# Substitutions in an antibody Fv against an actinomycete thioesterase

An aspartate set between a proline and a glycine in a surface loop marks this site on the target, a thioesterase from Actinomycetes. Several strands and a second, arginine-rich loop lie nearby. The binder is an antibody Fv with chains VH and VL, and numbering runs sequentially along each chain rather than by an antibody scheme. All structures and binding outcomes here are computed predictions, not measurements.

Target sequence: MLEPFRVTIDIRTDDLDLNGHVRGPAYLAYADHARWECVWAAGVDPLALKAGNLGPVNLETTIRFRRELRARARIDVLTRFVWEPGKVSRVDQEFVAPDGAVVAEVESVSGLLDLESRRLVPEPGRYWRKYASRPEVLGLP

Starting design: VH: QVQLVQSGAEVKKPGASVKVSCKAFGYDFTIFNIHWVRQAPGQGLEWVGWINANNGNTNYAQKFQGRVTMTRDTSISTAYMELSRLRSDDTAVYYCAREGSRVLFFAIWGQGTMVTVSS VL: DIQMTQSPSSVSASVGDRVTIACRASESIYKSLNWYQQRPGKAPQLLIYAASNLESGVPSRFSGSGSGTDFTLTINSLQPEDFATYYCQQALYNPITFGGGTKLEIK

In the starting design, that aspartate, target D99, is contacted by VH V103 and by VL K31, S32 and A50. The third VL binding loop, CDR-L3, makes backbone hydrogen bonds with target R72 and R74. In CDR-H3, VH E99 forms salt bridges with target R6 and R74, and VH R102 forms one with target E94. Each variant is made from, and compared with, the best design so far, called the working design.

(1) It seems from the prediction that VL Y93T, when placed in the working design, is inconsequential for binding. The CDR-L3 tyrosine lies against target R70 and A73, whereas the smaller threonine rests on R72. Two hydrogen bonds to the target backbone disappear, from VL Y30 to E68 and from VL N94 to R72, and VH E99 comes close to the like charge of target D76. The contacts do not explain why these changes cost so little. VL Y93 is retained.

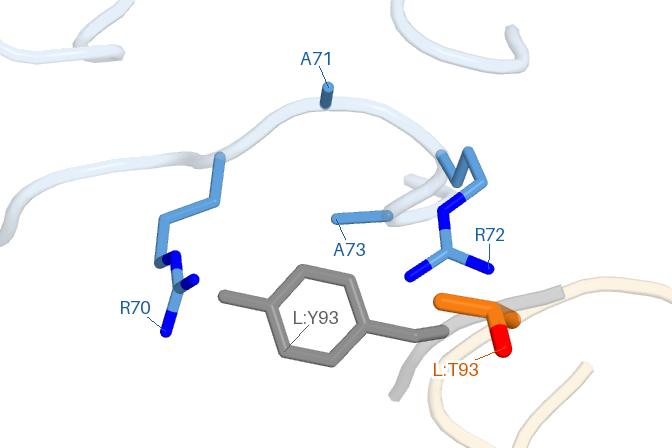
VL Y93T is shown with the old side chain in gray, the new one in orange, and target R70, A71, R72 and A73 in blue. The close-ups each come from a single predicted structure, whose polar contacts are dashed; the text follows the consensus of the predictions, so the two can differ.

(2) When VL S32F+Y93Q is introduced, predicted binding to the target is greatly weakened. VL S32, in CDR-L1, normally hydrogen-bonds to the backbone of target D99, while VL Y93 covers target R70 and A73. The variant has no reliably modelled binding position, so its contacts are unknown. Phenylalanine lacks serine's hydroxyl and may crowd the D99 loop, although the glutamine could share the blame. Neither substitution is kept.

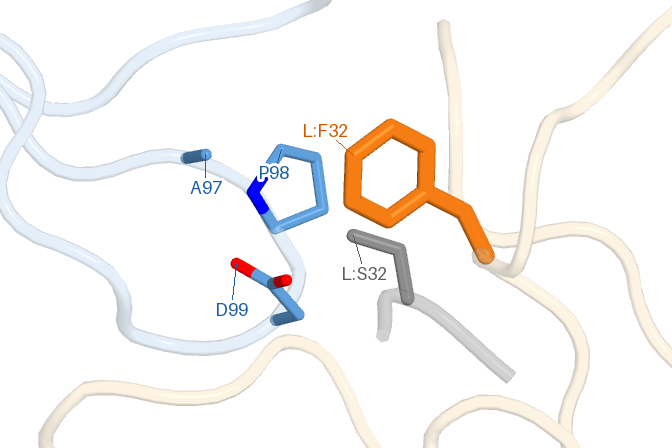
VL S32F is shown beside target A97, P98 and D99.

(3) The predicted affinity conferred by VL K31R trails that of the working design. The CDR-L1 lysine lies against target D99 and hydrogen-bonds to it through its own backbone. With arginine, the placement of the Fv becomes uncertain. The positive charge is preserved, so the broader guanidinium group may be the difficulty, but no contacts are available to confirm this. The lysine stays.

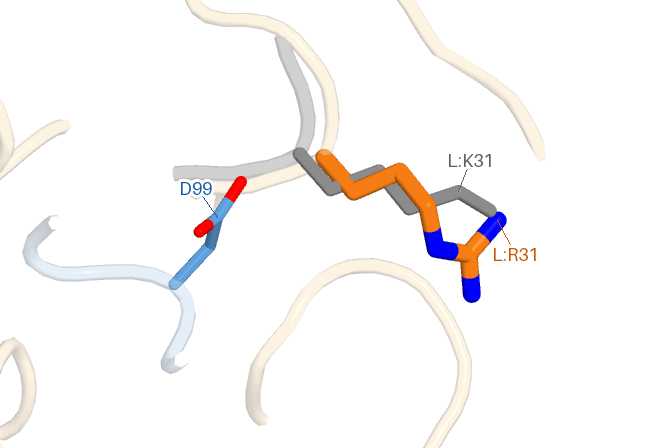
VL K31R is shown near target D99, with the variant overlaid on the earlier design's pose.

(4) With VL A91V+N94Y in place, the target is predicted to be engaged far better than by the working design. Both positions lie in CDR-L3. Alanine only grazes target P98, whereas valine packs against its nonpolar ring. The tyrosine keeps the backbone pairing with target R72 and lies against both R72 and R74, a suitable setting for an aromatic ring. Hydrogen bonds to target D10 from VL N94 and VH N59 are lost, while VH R102 gains one to the backbone of target G100. The added packing plausibly outweighs the polar losses, though the share of each substitution is unknown. Both enter the working design.

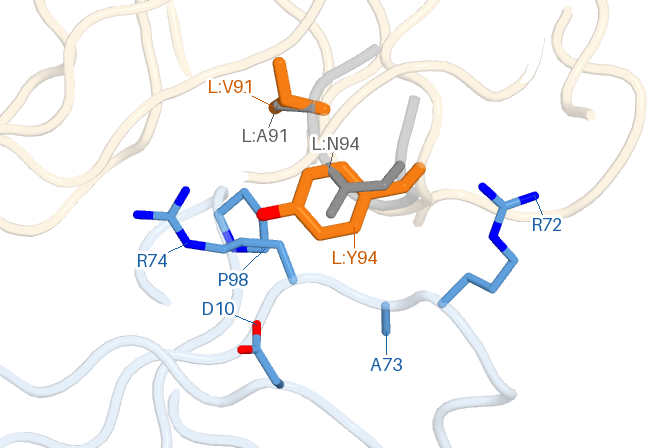
VL A91V+N94Y is shown with target D10, R72, A73, R74 and P98.

(5) The VH S101K variant shows essentially unchanged predicted binding. In the current working design, this CDR-H3 serine makes only marginal contact with target R6. Lysine forms a backbone hydrogen bond to R6 and a salt bridge with target E3. The charges are complementary, but the cost of desolvating and ordering a flexible side chain may cancel the benefit. The variant is not adopted.

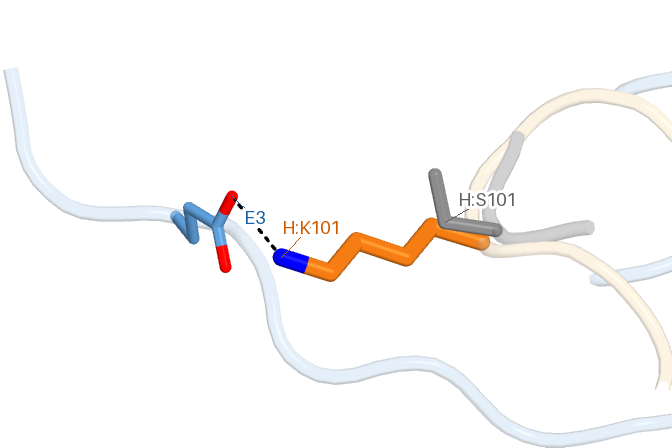
VH S101K is shown with target E3.

(6) It seems that VH H35P+VL Y94E is unfavorable to binding in the model. VH H35 just brushes target R74, and proline makes no stable target contact. Glutamate at VL 94 keeps the backbone pairing with target R72 and the packing against R74, and adds a salt bridge to R74, but it no longer packs against R72. VH E99 also loses its salt bridge with target R6. Either removal of the aromatic ring or distortion of the VH backbone by proline could outweigh the new charge pair. Both substitutions are dropped.

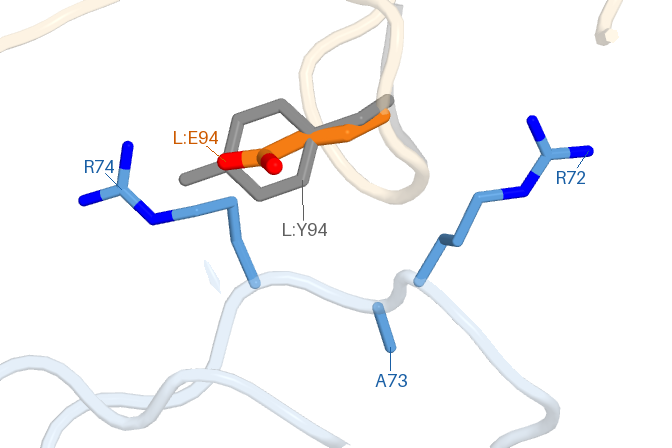
VL Y94E is shown beside target R72, A73 and R74.

(7) When VH N54Y+VL Y94S is introduced, computed binding is weakened. VH N54, in CDR-H2, has no persistent contact with the target, and the tyrosine replacing it reaches target A41 in a helix. Serine at VL 94 preserves the backbone bond with target R72 but gives up the packing against R72 and R74, while VH N59 regains its hydrogen bond to target D10. The added contacts apparently fail to make up for the missing ring. The working design is unchanged.

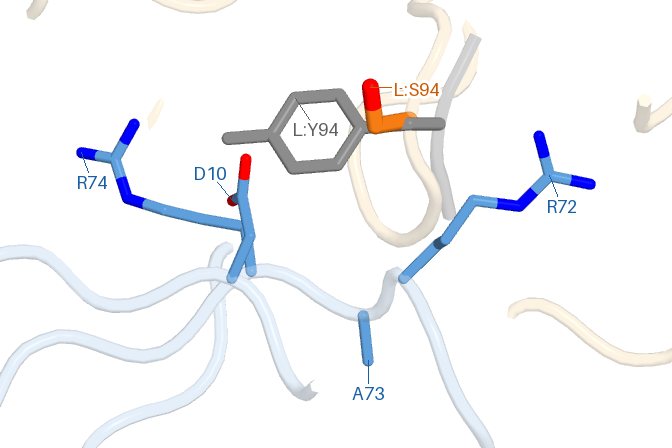
VL Y94S is shown with target D10, R72, A73 and R74.

(8) The predicted affinity conferred by VH N52S exceeds that of the working design. Neither asparagine nor serine at this CDR-H2 position touches the target consistently. The one new contact is on the other chain, where VL Y94 extends its packing to target A73. A smaller side chain may let the interface settle differently, but the contacts offer no direct explanation. VH N52S is carried forward.

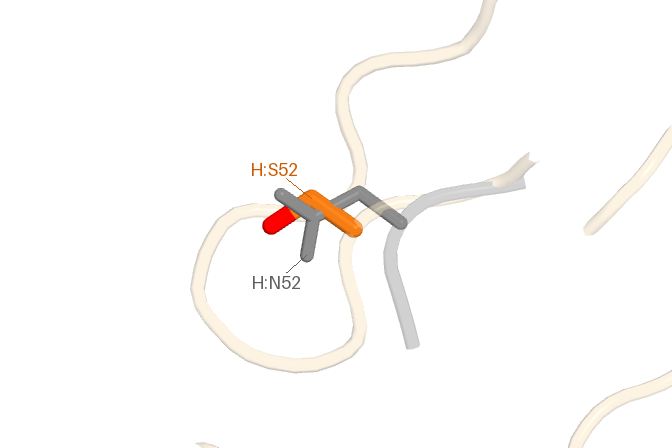
VH N52S is shown with no target residue near enough to be drawn.

(9) With VH R102E+VL L92D in place, the modelled Fv engages the target far worse than the working design does. VH R102 lies across target L78 and V96, forms a salt bridge with E94 and hydrogen-bonds to the G100 backbone. VL L92 rests on target P98 and pairs with the R74 backbone. No dependable complex emerges for the variant. Glutamate would face the like charge of target E94, and aspartate would put a charge against nonpolar P98, so either could be responsible. Neither is kept.

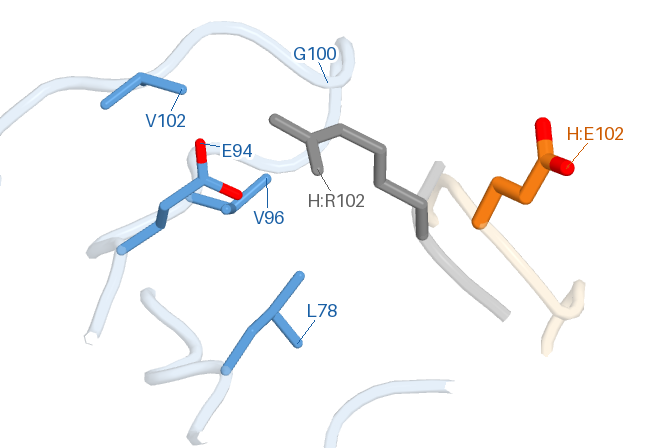
VH R102E is shown with target L78, E94, V96, G100 and V102, with the variant overlaid on the earlier design's pose.

(10) The VH W50Q+VL S32K variant shows sharply reduced predicted binding. In the working design, VH W50 of CDR-H2 covers target T8 on a strand, and VL S32 bonds to the backbone of target D99. The variant cannot be placed on the target with confidence. Lysine might seem suited to an acidic loop, but its length may not fit where serine meets the backbone. Loss of the broad tryptophan surface is another possible cause. The pair is discarded.

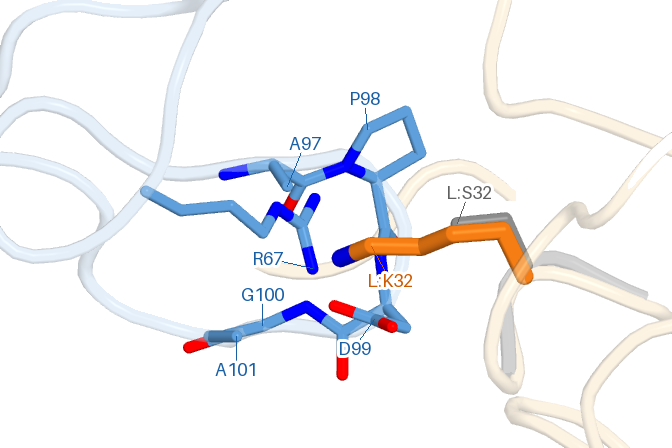
VL S32K is shown with target R67 and A97 through A101, with the variant superimposed on the earlier design's pose.

(11) It seems that VL V91L, when placed in the working design, is unfavorable to predicted binding. Leucine contacts target P98 as valine does, but VH R102 loses its packing against target L78. Both side chains are hydrophobic, which suggests a problem of shape: the longer leucine may shift the neighboring CDR-H3. Valine is retained.

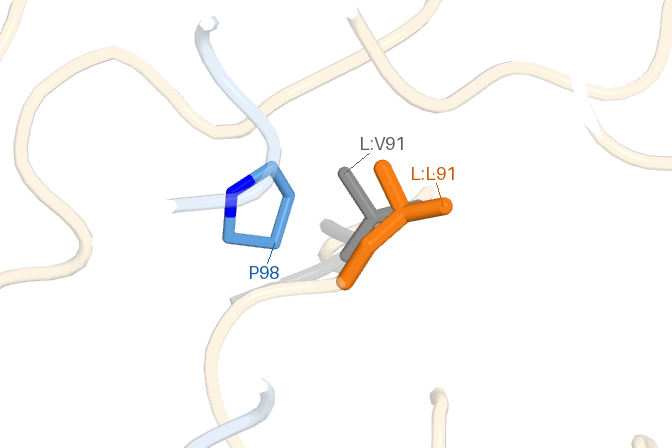
VL V91L is shown beside target P98.

(12) When VH R102S+VL Y94R is introduced, binding is predicted to be much weaker. Serine only skims target R6, V96, A97 and G100, giving up the arginine's packing, salt bridge and hydrogen bond. Arginine at VL 94 keeps the backbone bond and packing with target R72 but loses A73 and R74, and it brings positive charge to an already basic loop. A salt bridge between VH D28 and target R134 also disappears. Hydrogen bonds gained from VH N59 to target D10 and from VL Y30 to the target E68 backbone appear insufficient to compensate. Neither substitution is adopted.

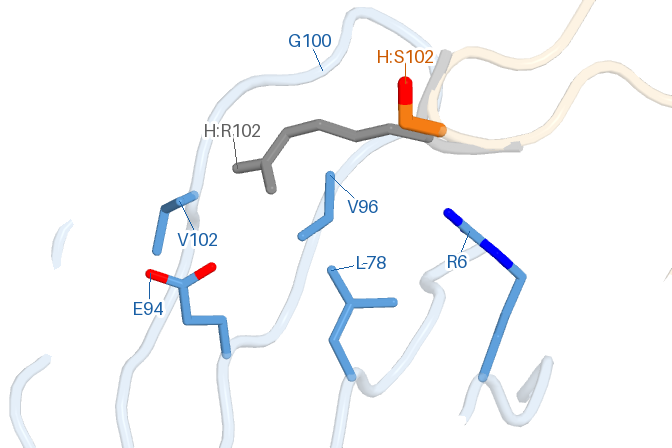
VH R102S is shown with target R6, L78, E94, V96, G100 and V102.

(13) The computed affinity conferred by VL S32R falls far below that of the working design. The serine that bonds to the backbone of target D99 is gone, and the Fv finds no well-defined position. Here the effect belongs to position 32 alone. Together with the phenylalanine and lysine variants, it suggests that there is little room beside this loop, even for a side chain of complementary charge. The serine stays.

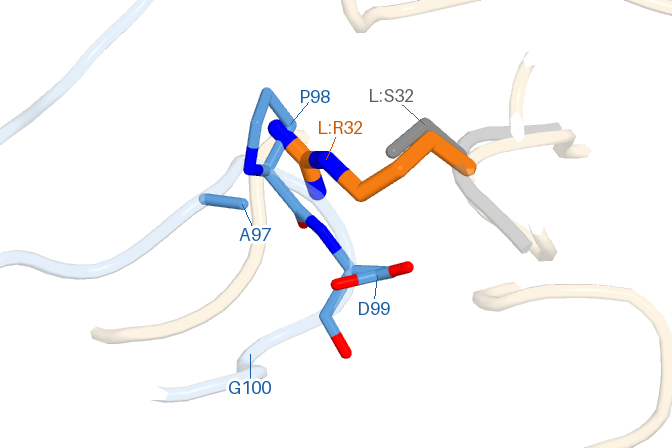
VL S32R is shown with target A97, P98, D99 and G100, with the variant overlaid on the earlier design's pose.

(14) With VH V103L+VL Y94A in place, the target is expected to be engaged far worse than by the working design. In CDR-H3, leucine extends valine's contact with target D99 to G100. Alanine keeps only the backbone bond with target R72, losing all of the tyrosine's packing. The bonds from VH D28 to target R134, VH R102 to target G100 and VL S32 to target D99 are lost, while VH N59, VL Y30 and VL L92 gain contacts with target D10, E68 and L69, respectively. Removal of the ring and crowding of the D99 loop may both contribute. The working design stands.

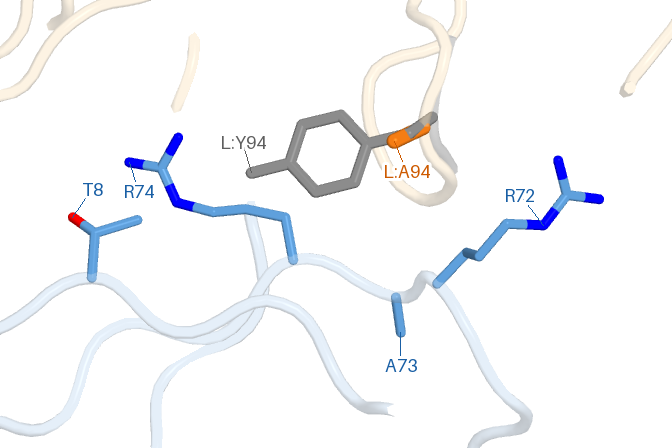
VL Y94A is shown with target T8, R72, A73 and R74.

(15) The VH S101K+VL Y30T variant shows improved predicted binding. Lysine keeps serine's backbone hydrogen bond to target R6 and adds packing and a salt bridge with target E3. In CDR-L1, threonine trades tyrosine's contact with target R67 for a hydrogen bond to target D99. VL K31 loses its backbone bond to that aspartate, and VH R102 gains packing against target G100. VH S101K alone makes little difference in variant 5, so the gain may come from the threonine, from the combination, or from a background that now includes VH N52S. Both substitutions are kept.

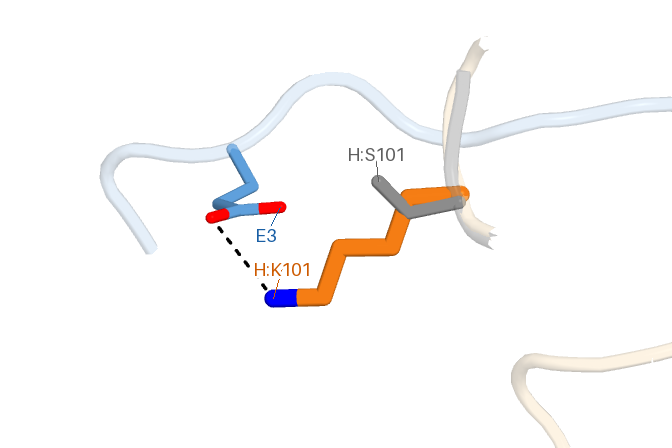
VH S101K is shown beside target E3.

The best design overall is variant 15, which carries VH N52S+S101K and VL Y30T+A91V+N94Y. It is predicted to bind far better than the starting design, and its interface is modelled with confidence.

Final design: VH: QVQLVQSGAEVKKPGASVKVSCKAFGYDFTIFNIHWVRQAPGQGLEWVGWISANNGNTNYAQKFQGRVTMTRDTSISTAYMELSRLRSDDTAVYYCAREGKRVLFFAIWGQGTMVTVSS VL: DIQMTQSPSSVSASVGDRVTIACRASESITKSLNWYQQRPGKAPQLLIYAASNLESGVPSRFSGSGSGTDFTLTINSLQPEDFATYYCQQVLYYPITFGGGTKLEIK

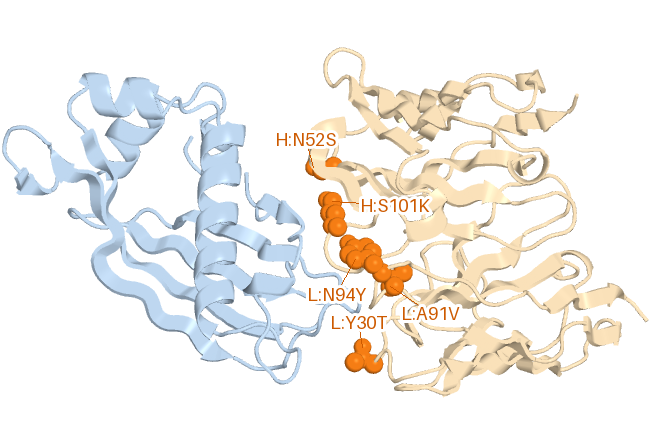
The whole final complex is shown with the target in pale blue, the binder in pale orange and the side chains that differ from the start as orange spheres.

The predictions favor a binder that holds two target loops and the adjacent strands. Along target R72 to R74, they favor backbone pairing by VL 92 and 94, with tyrosine at VL 94 lying against the arginines. Every variant that replaces this tyrosine fares worse, although each also carries a second substitution. Target P98 suits aliphatic partners, namely VL V91, VL L92 and VH L104. Near target D99, the preferred design has small hydroxyl side chains at VL 30 and 32, although the serine's hydrogen bond is not evident in the final complex.

On the strands, the favored arrangement has VH W50 against target T8, and VH R102 spanning target L78 and V96 while pairing with E94. Acidic VH E99 meets target R6 and R74, and serine is preferred to asparagine at VH 52, apparently for indirect reasons. The predictions argue against large side chains at VL 32, arginine at VL 31, leucine at VL 91 and, on the evidence of paired substitutions only, shortening VH R102 or reversing its charge. An added salt bridge does not by itself ensure better predicted binding, and side chains that preserve the close fit around both loops appear to be the safer choice.